Mutating a nanobody against a phage minor tail protein

The target was the minor tail protein of an unclassified Benedictvirus, possibly just one domain of it: MAIQFRTQEIYANDLEVGDSFLYRDQYICTIEGIEDRGDKSLLLRVVSTTFGGMDLRFDVILRNWDVATVVIAVEVK

The starting nanobody was: QVQLVESGGGLVQAEGSLRLSCLVSGDTDNWILLGWYRQAPGKQREFVARIDGEGSTLYADSVRGRFTISKDNSKKTLYLQMGSLQPEDTAVYYCRLLAYGPYWGQGTQVTVSS

Backbone model:
Amino acid sequence: MAIQFRTQEIYANDLEVGDSFLYRDQYICTIEGIEDRGDKSLLLRVVSTTFGGMDLRFDVILRNWDVATVVIAVEVK
Amino acid sequence: QVQLVESGGGLVQAEGSLRLSCLVSGDTDNWILLGWYRQAPGKQREFVARIDGEGSTLYADSVRGRFTISKDNSKKTLYLQMGSLQPEDTAVYYCRLLAYGPYWGQGTQVTVSS
């Protein structure tokens, strides 16, 4: 079974709750909350699920113009 | 160019149901990440639900169990089935597609009377 991701780069300022993005090229993080920090940056509250099925919740800070790699499709072969 | 057109909004009594539709038109066969958002008067836009290309769904806590997101790829249409509607669900509902950049519809008004 092979899993491939279709992705698209967008600016962080265009992210919405419900989007999933690649964090540090290793983790798929799904956004559960977005807070504008008032300094042209965003605090993203995210969840990433491990292979064992555990959810890891943490915060990611991106500047408005940072580029995020959003997962828009997962293909399973 | 991609366009999103919402329909199905209207006035409904509390505890009623509505089904919203979002027709995806234009030059794309990769509208895979689709979602619904809403904005009530005086409030910020909030997430309602999304469905990814695998068919996996995510719902806001406020609508879980009452709303169902689905899609029909052959009709290029995203749906939101809304049940057990309450006055607090009153808002303009927007569909969003993420494919070569985010696309938003113009919105459809849902008004729930008590």

The site lay mostly on the target's strands, with a hydrophobic patch at I10, V70 and I72 beside a stretch from D14 to S20 rich in acidic residues. The nanobody's framework residues Y37, R45, F47 and W104 gathered around target residues 16 to 18, while its R96, in CDR3, formed a salt bridge with D19. Numbering is sequential along each chain and follows no antibody scheme.

All structures here were predicted, and every verdict on binding was computed from them rather than measured. Each design was built on the incumbent, the best so far, and compared with it.

The first design combined N30K, L98T and A99Q. In the nanobody, N30 had no lasting contact, L98 rested on the target's I10, V70 and I72, and A99 hydrogen-bonded through its backbone to Q8. Computed binding went down sharply, and no reliable complex emerged. A polar threonine may have suited the hydrophobic patch poorly, though any of the three could have contributed.

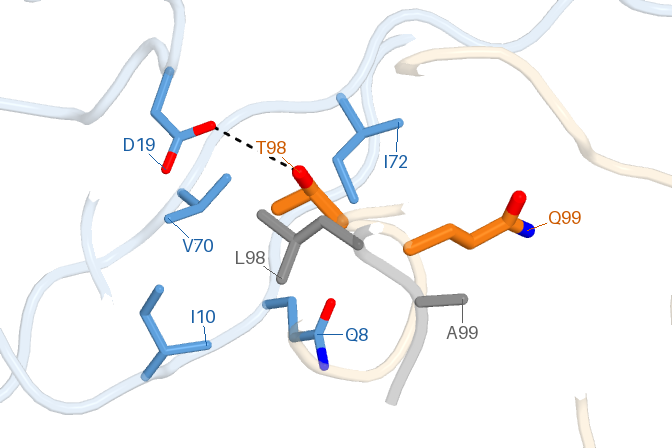
L98T and A99Q near target Q8, I10, V70 and I72, with old side chains in gray, new ones in orange and target residues in blue. These views use one predicted model apiece and draw its polar contacts as dashes; the text follows the consensus of the predictions, so the two can differ.

Next came R50D with L98V. R50, in CDR2, lay against the target's G18 and hydrogen-bonded to its backbone, while L98 covered the patch. The pair badly underperformed in silico, with no trustworthy binding mode. Aspartate would bring negative charge toward an acidic surface and valine has less reach than leucine, so both were suspects.

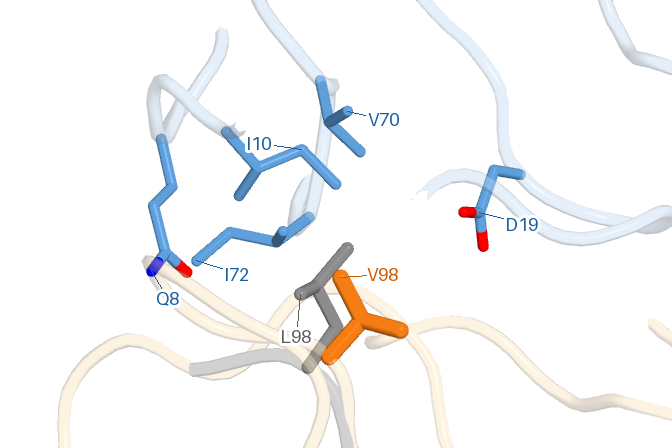
L98V laid onto the incumbent's pose, near target I10, V70 and I72.

E54L replaced a CDR2 glutamate that only grazed the target's V74 and V76. Computed binding stayed about level, and the starting design remained the incumbent. The leucine settled against target I3, A73 and V74, but that extra packing brought no evident gain.

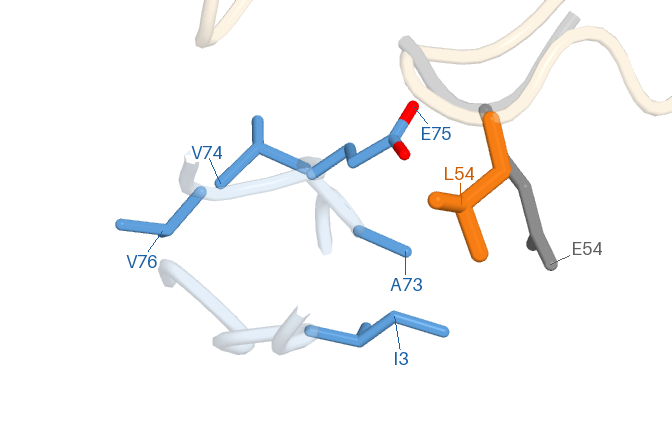
E54L with target I3, A73, V74, E75 and V76.

E54L was then tried alongside R96S and Y100T. Besides its salt bridge, nanobody R96 touched the target's E16 and hydrogen-bonded to the backbone of D14; Y100 bonded through its backbone to Q8. Computed binding fell steeply, leaving the pose uncertain. Since E54L alone was neutral, losing the arginine's charge and hydrogen bonds seemed the likeliest cause, though Y100T could not be excluded.

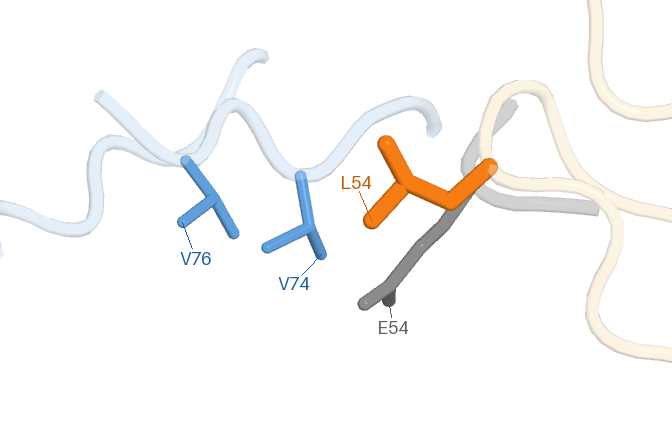
E54L laid onto the incumbent's pose, beside target V74 and V76.

Another design joined G53L, L98F and Y100S. Nanobody G53 brushed the target's I72, L98 sat on the patch and Y100 held Q8. It underperformed by a wide margin in silico and gave no convincing complex. Added bulk at 53 or 98 may have crowded the area around I72.

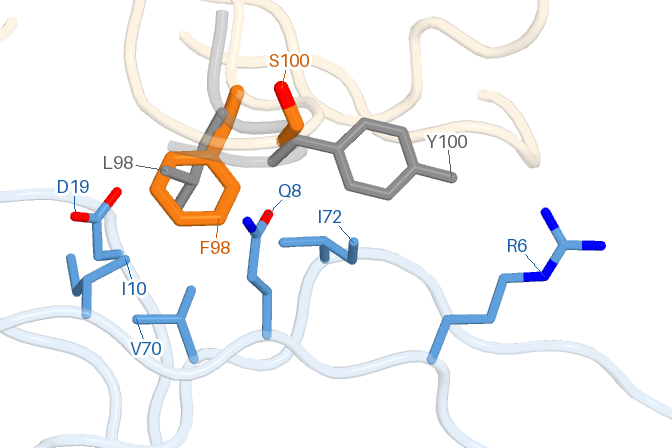
L98F and Y100S near target Q8, I10, V70 and I72.

L98N changed only the leucine lying on target I10, V70 and I72. Computed binding dropped a long way, with no dependable pose, and here the loss belonged to one mutation. Asparagine is close to leucine in size, but its amide would probably lack hydrogen-bond partners among those hydrophobic side chains.

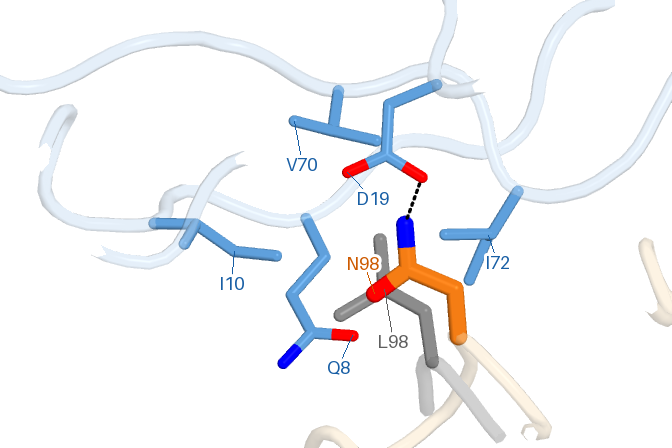
L98N with target I10, V70 and I72.

A99M lengthened the CDR3 residue whose backbone bonded to the target's Q8. It outperformed the starting design in silico and became the incumbent. M99 itself only skimmed Q8, while nanobody L58 gained a contact with target G18. The local contacts did not explain the gain, which may have reflected a small shift in how the nanobody sat.

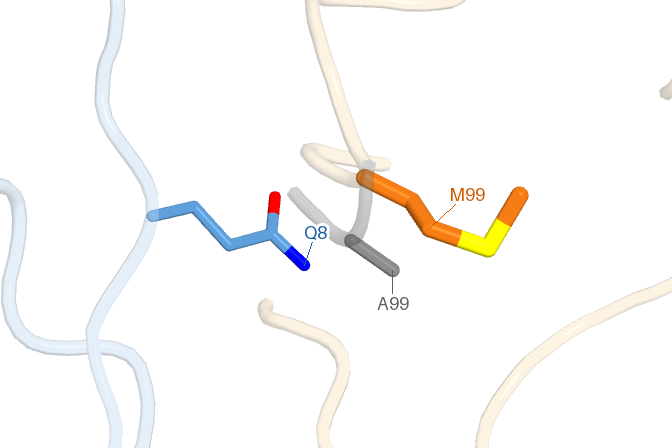
A99M beside target Q8.

W31L, D52M and L98I followed together. In the nanobody, W31 lay across the target's R6, I72, A73 and E75, D52 lightly met residues 72 to 74, and L98 now touched I10 and V70. Computed binding went up, and all three were carried forward.

L31 had only a faint contact with R6, but M52 nestled against V71, I72 and A73, and I98 stayed on I10 while bonding through its backbone to Q8. Elsewhere, nanobody R50 gained a hydrogen bond to target S20, and E54 moved clear of the like-charged E75 to bond with the backbone of V74. Trading aspartate for methionine beside a hydrophobic strand plausibly helped, but no mutation was tested alone.

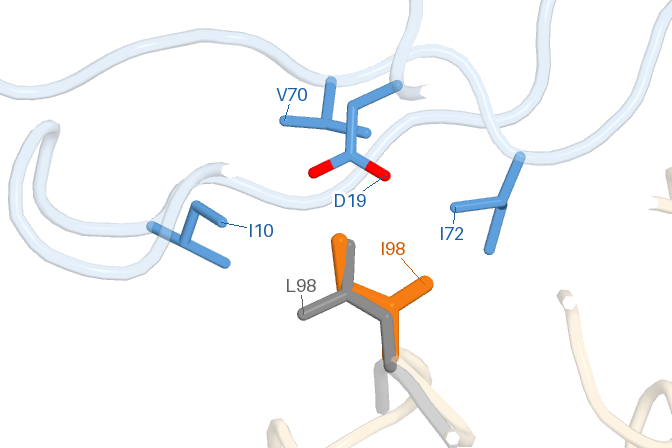
L98I with target I10, D19, V70 and I72.

L33Q altered a CDR1 leucine that had touched the target's I72 at the outset but no longer made steady contact. The design outperformed the incumbent in silico and replaced it. Q33 hydrogen-bonded to target D19 and leaned on I72. Glutamine probably suited this boundary between polar and hydrophobic surface, offering its amide to one and its carbon chain to the other.

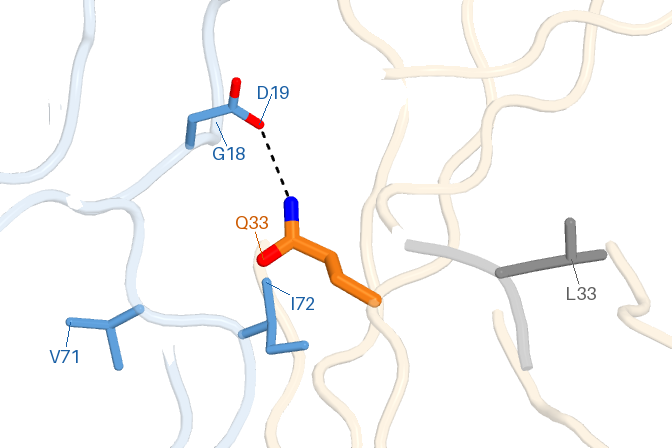
L33Q near target G18, D19, V71 and I72, with the old binder laid onto the new pose.

I98R, Y100F and G101S all fell in CDR3, where I98 contacted the target's Q8, I10 and I72, Y100 bonded to Q8, and G101 grazed I10. Computed binding plunged, and no credible pose was found. A charge on the hydrophobic patch was the obvious suspect, although losing glycine's flexibility might also have mattered.

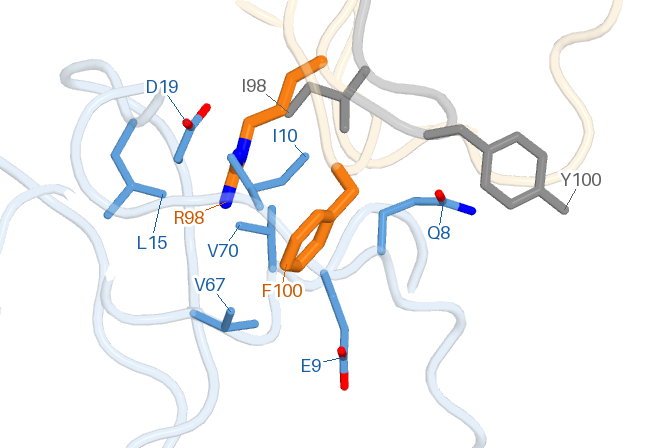
I98R and Y100F laid onto the incumbent's pose, near target Q8, I10, D19 and V70.

L58Y exchanged the CDR2 leucine resting on the target's G18 for an aromatic residue. In silico, it heavily underperformed the incumbent. The tyrosine kept no stable contact with the target. Glycine leaves the backbone exposed, and leucine may have fitted against it in a way that a larger, rigid ring could not.

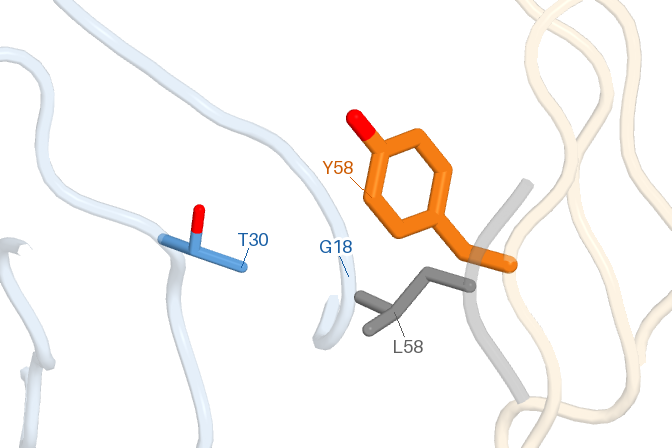
L58Y with target G18 and T30.

Y100N and P102V changed two CDR3 residues, the tyrosine with its backbone bond to target Q8 and a proline lying against D14. Computed binding rose, making this the incumbent. N100 only brushed Q8, while V102 contacted I10. The valine may have extended coverage of the hydrophobic patch, but the two effects were not separated.

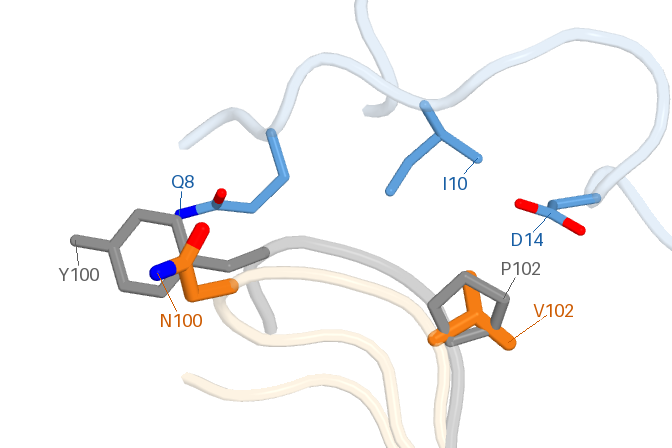
Y100N and P102V with target Q8, I10 and D14.

N100K put a positive charge on the residue brushing the target's Q8. Computed binding hardly moved, and the incumbent stayed. The lysine touched Q8 just as lightly, suggesting that this side chain had little to do. The bond from nanobody R50 to target S20 disappeared without apparent cost.

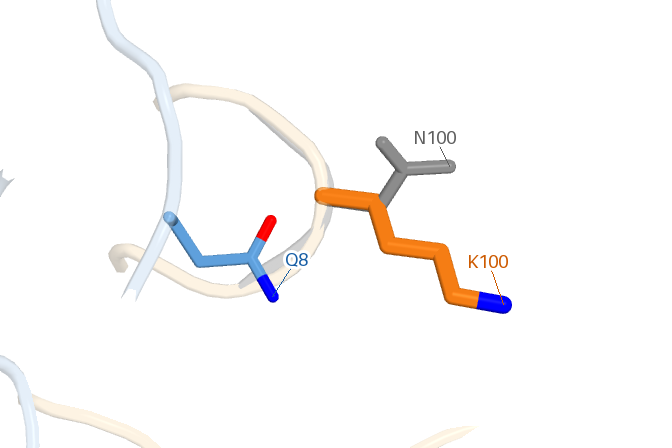
N100K beside target Q8.

Q33R, I98M and N100L made up the next design. Nanobody Q33 had bridged the target's D19 and I72, I98 lay on Q8, I10 and I72, and N100 skimmed Q8. It severely underperformed in silico, without a well-defined complex. Arginine might have paired with D19 but could have been too long, and flexible methionine may have fitted the patch less snugly than isoleucine. Neither explanation was tested alone.

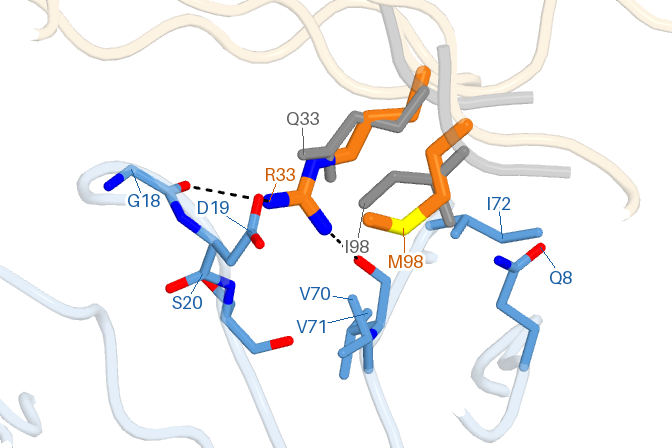
Q33R and I98M laid out with target Q8, D19, V70 and I72.

N100G removed the side chain from the residue skimming target Q8. The design performed on a par with the incumbent in silico and was not kept. G100 made a backbone hydrogen bond to Q8 and V102 gained contact with target D14, while the bond from R50 to S20 was lost. Again, the side chain at 100 seemed dispensable.

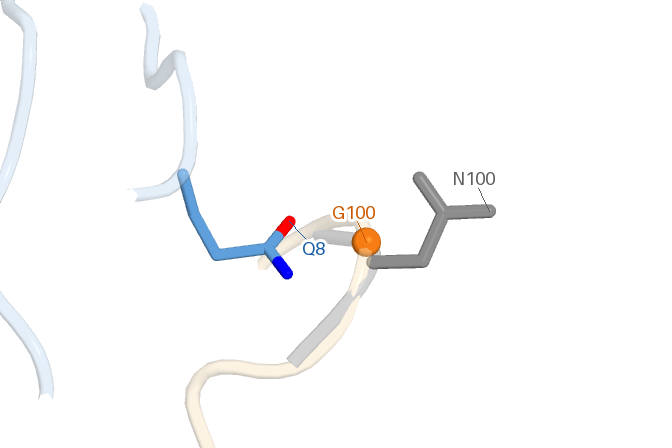
N100G beside target Q8.

L58N placed a polar residue of similar size where leucine covered the target's G18. Computed binding went down, though less than with tyrosine. N58 lost G18 and only just reached target T30. Both substitutions gave up the same contact, which suggested that leucine's shape and nonpolar character mattered here.

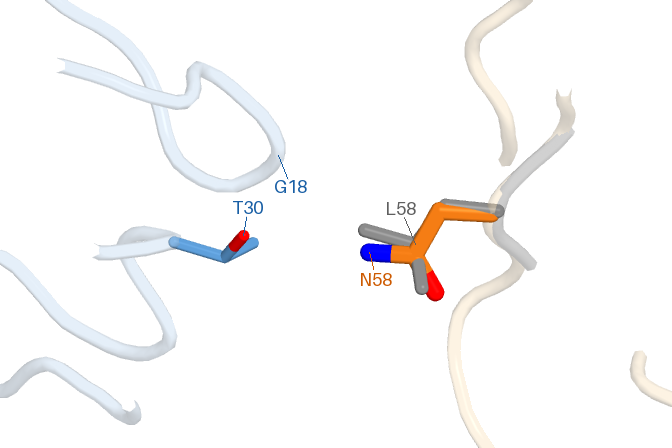
L58N with target G18 and T30.

The best design overall carried W31L, L33Q, D52M, L98I, A99M, Y100N and P102V. It far outperformed the starting nanobody in silico, and its interface was predicted with confidence.

Its sequence was: QVQLVESGGGLVQAEGSLRLSCLVSGDTDNLIQLGWYRQAPGKQREFVARIMGEGSTLYADSVRGRFTISKDNSKKTLYLQMGSLQPEDTAVYYCRLIMNGVYWGQGTQVTVSS

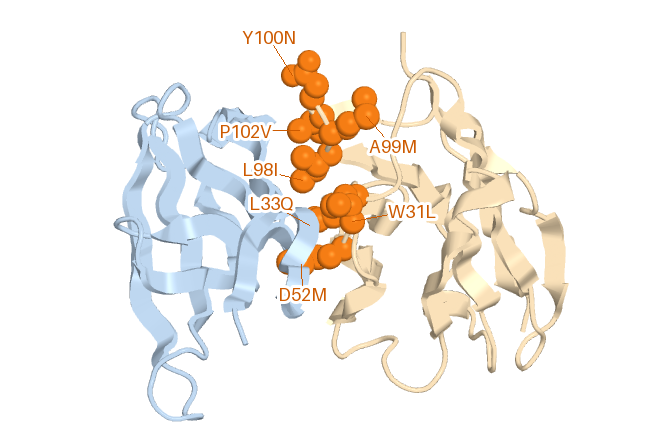
The final complex, with the target in pale blue, the nanobody in pale orange and side chains that differ from the start as orange spheres.

The predictions favored hydrophobic cover for the target's I10 and its strand from V70 to A73. That meant leucine or isoleucine at nanobody position 98, with M52 and V102 also present in improved designs. Asparagine at 98 sharply lowered computed binding, and threonine, valine, phenylalanine, arginine and methionine there appeared only in combinations that did likewise.

Around the target's acidic stretch, the predictions favored glutamine at nanobody 33 to reach D19, and leucine at 58 over G18 in preference to tyrosine or asparagine. Designs that gave up R50 or R96 fared poorly, though never with that change alone, and the framework contacts around E16 persisted but went untested. Methionine was preferred to alanine at 99 for unclear reasons, while positions 54 and 100 tolerated quite different side chains with little change in predicted binding.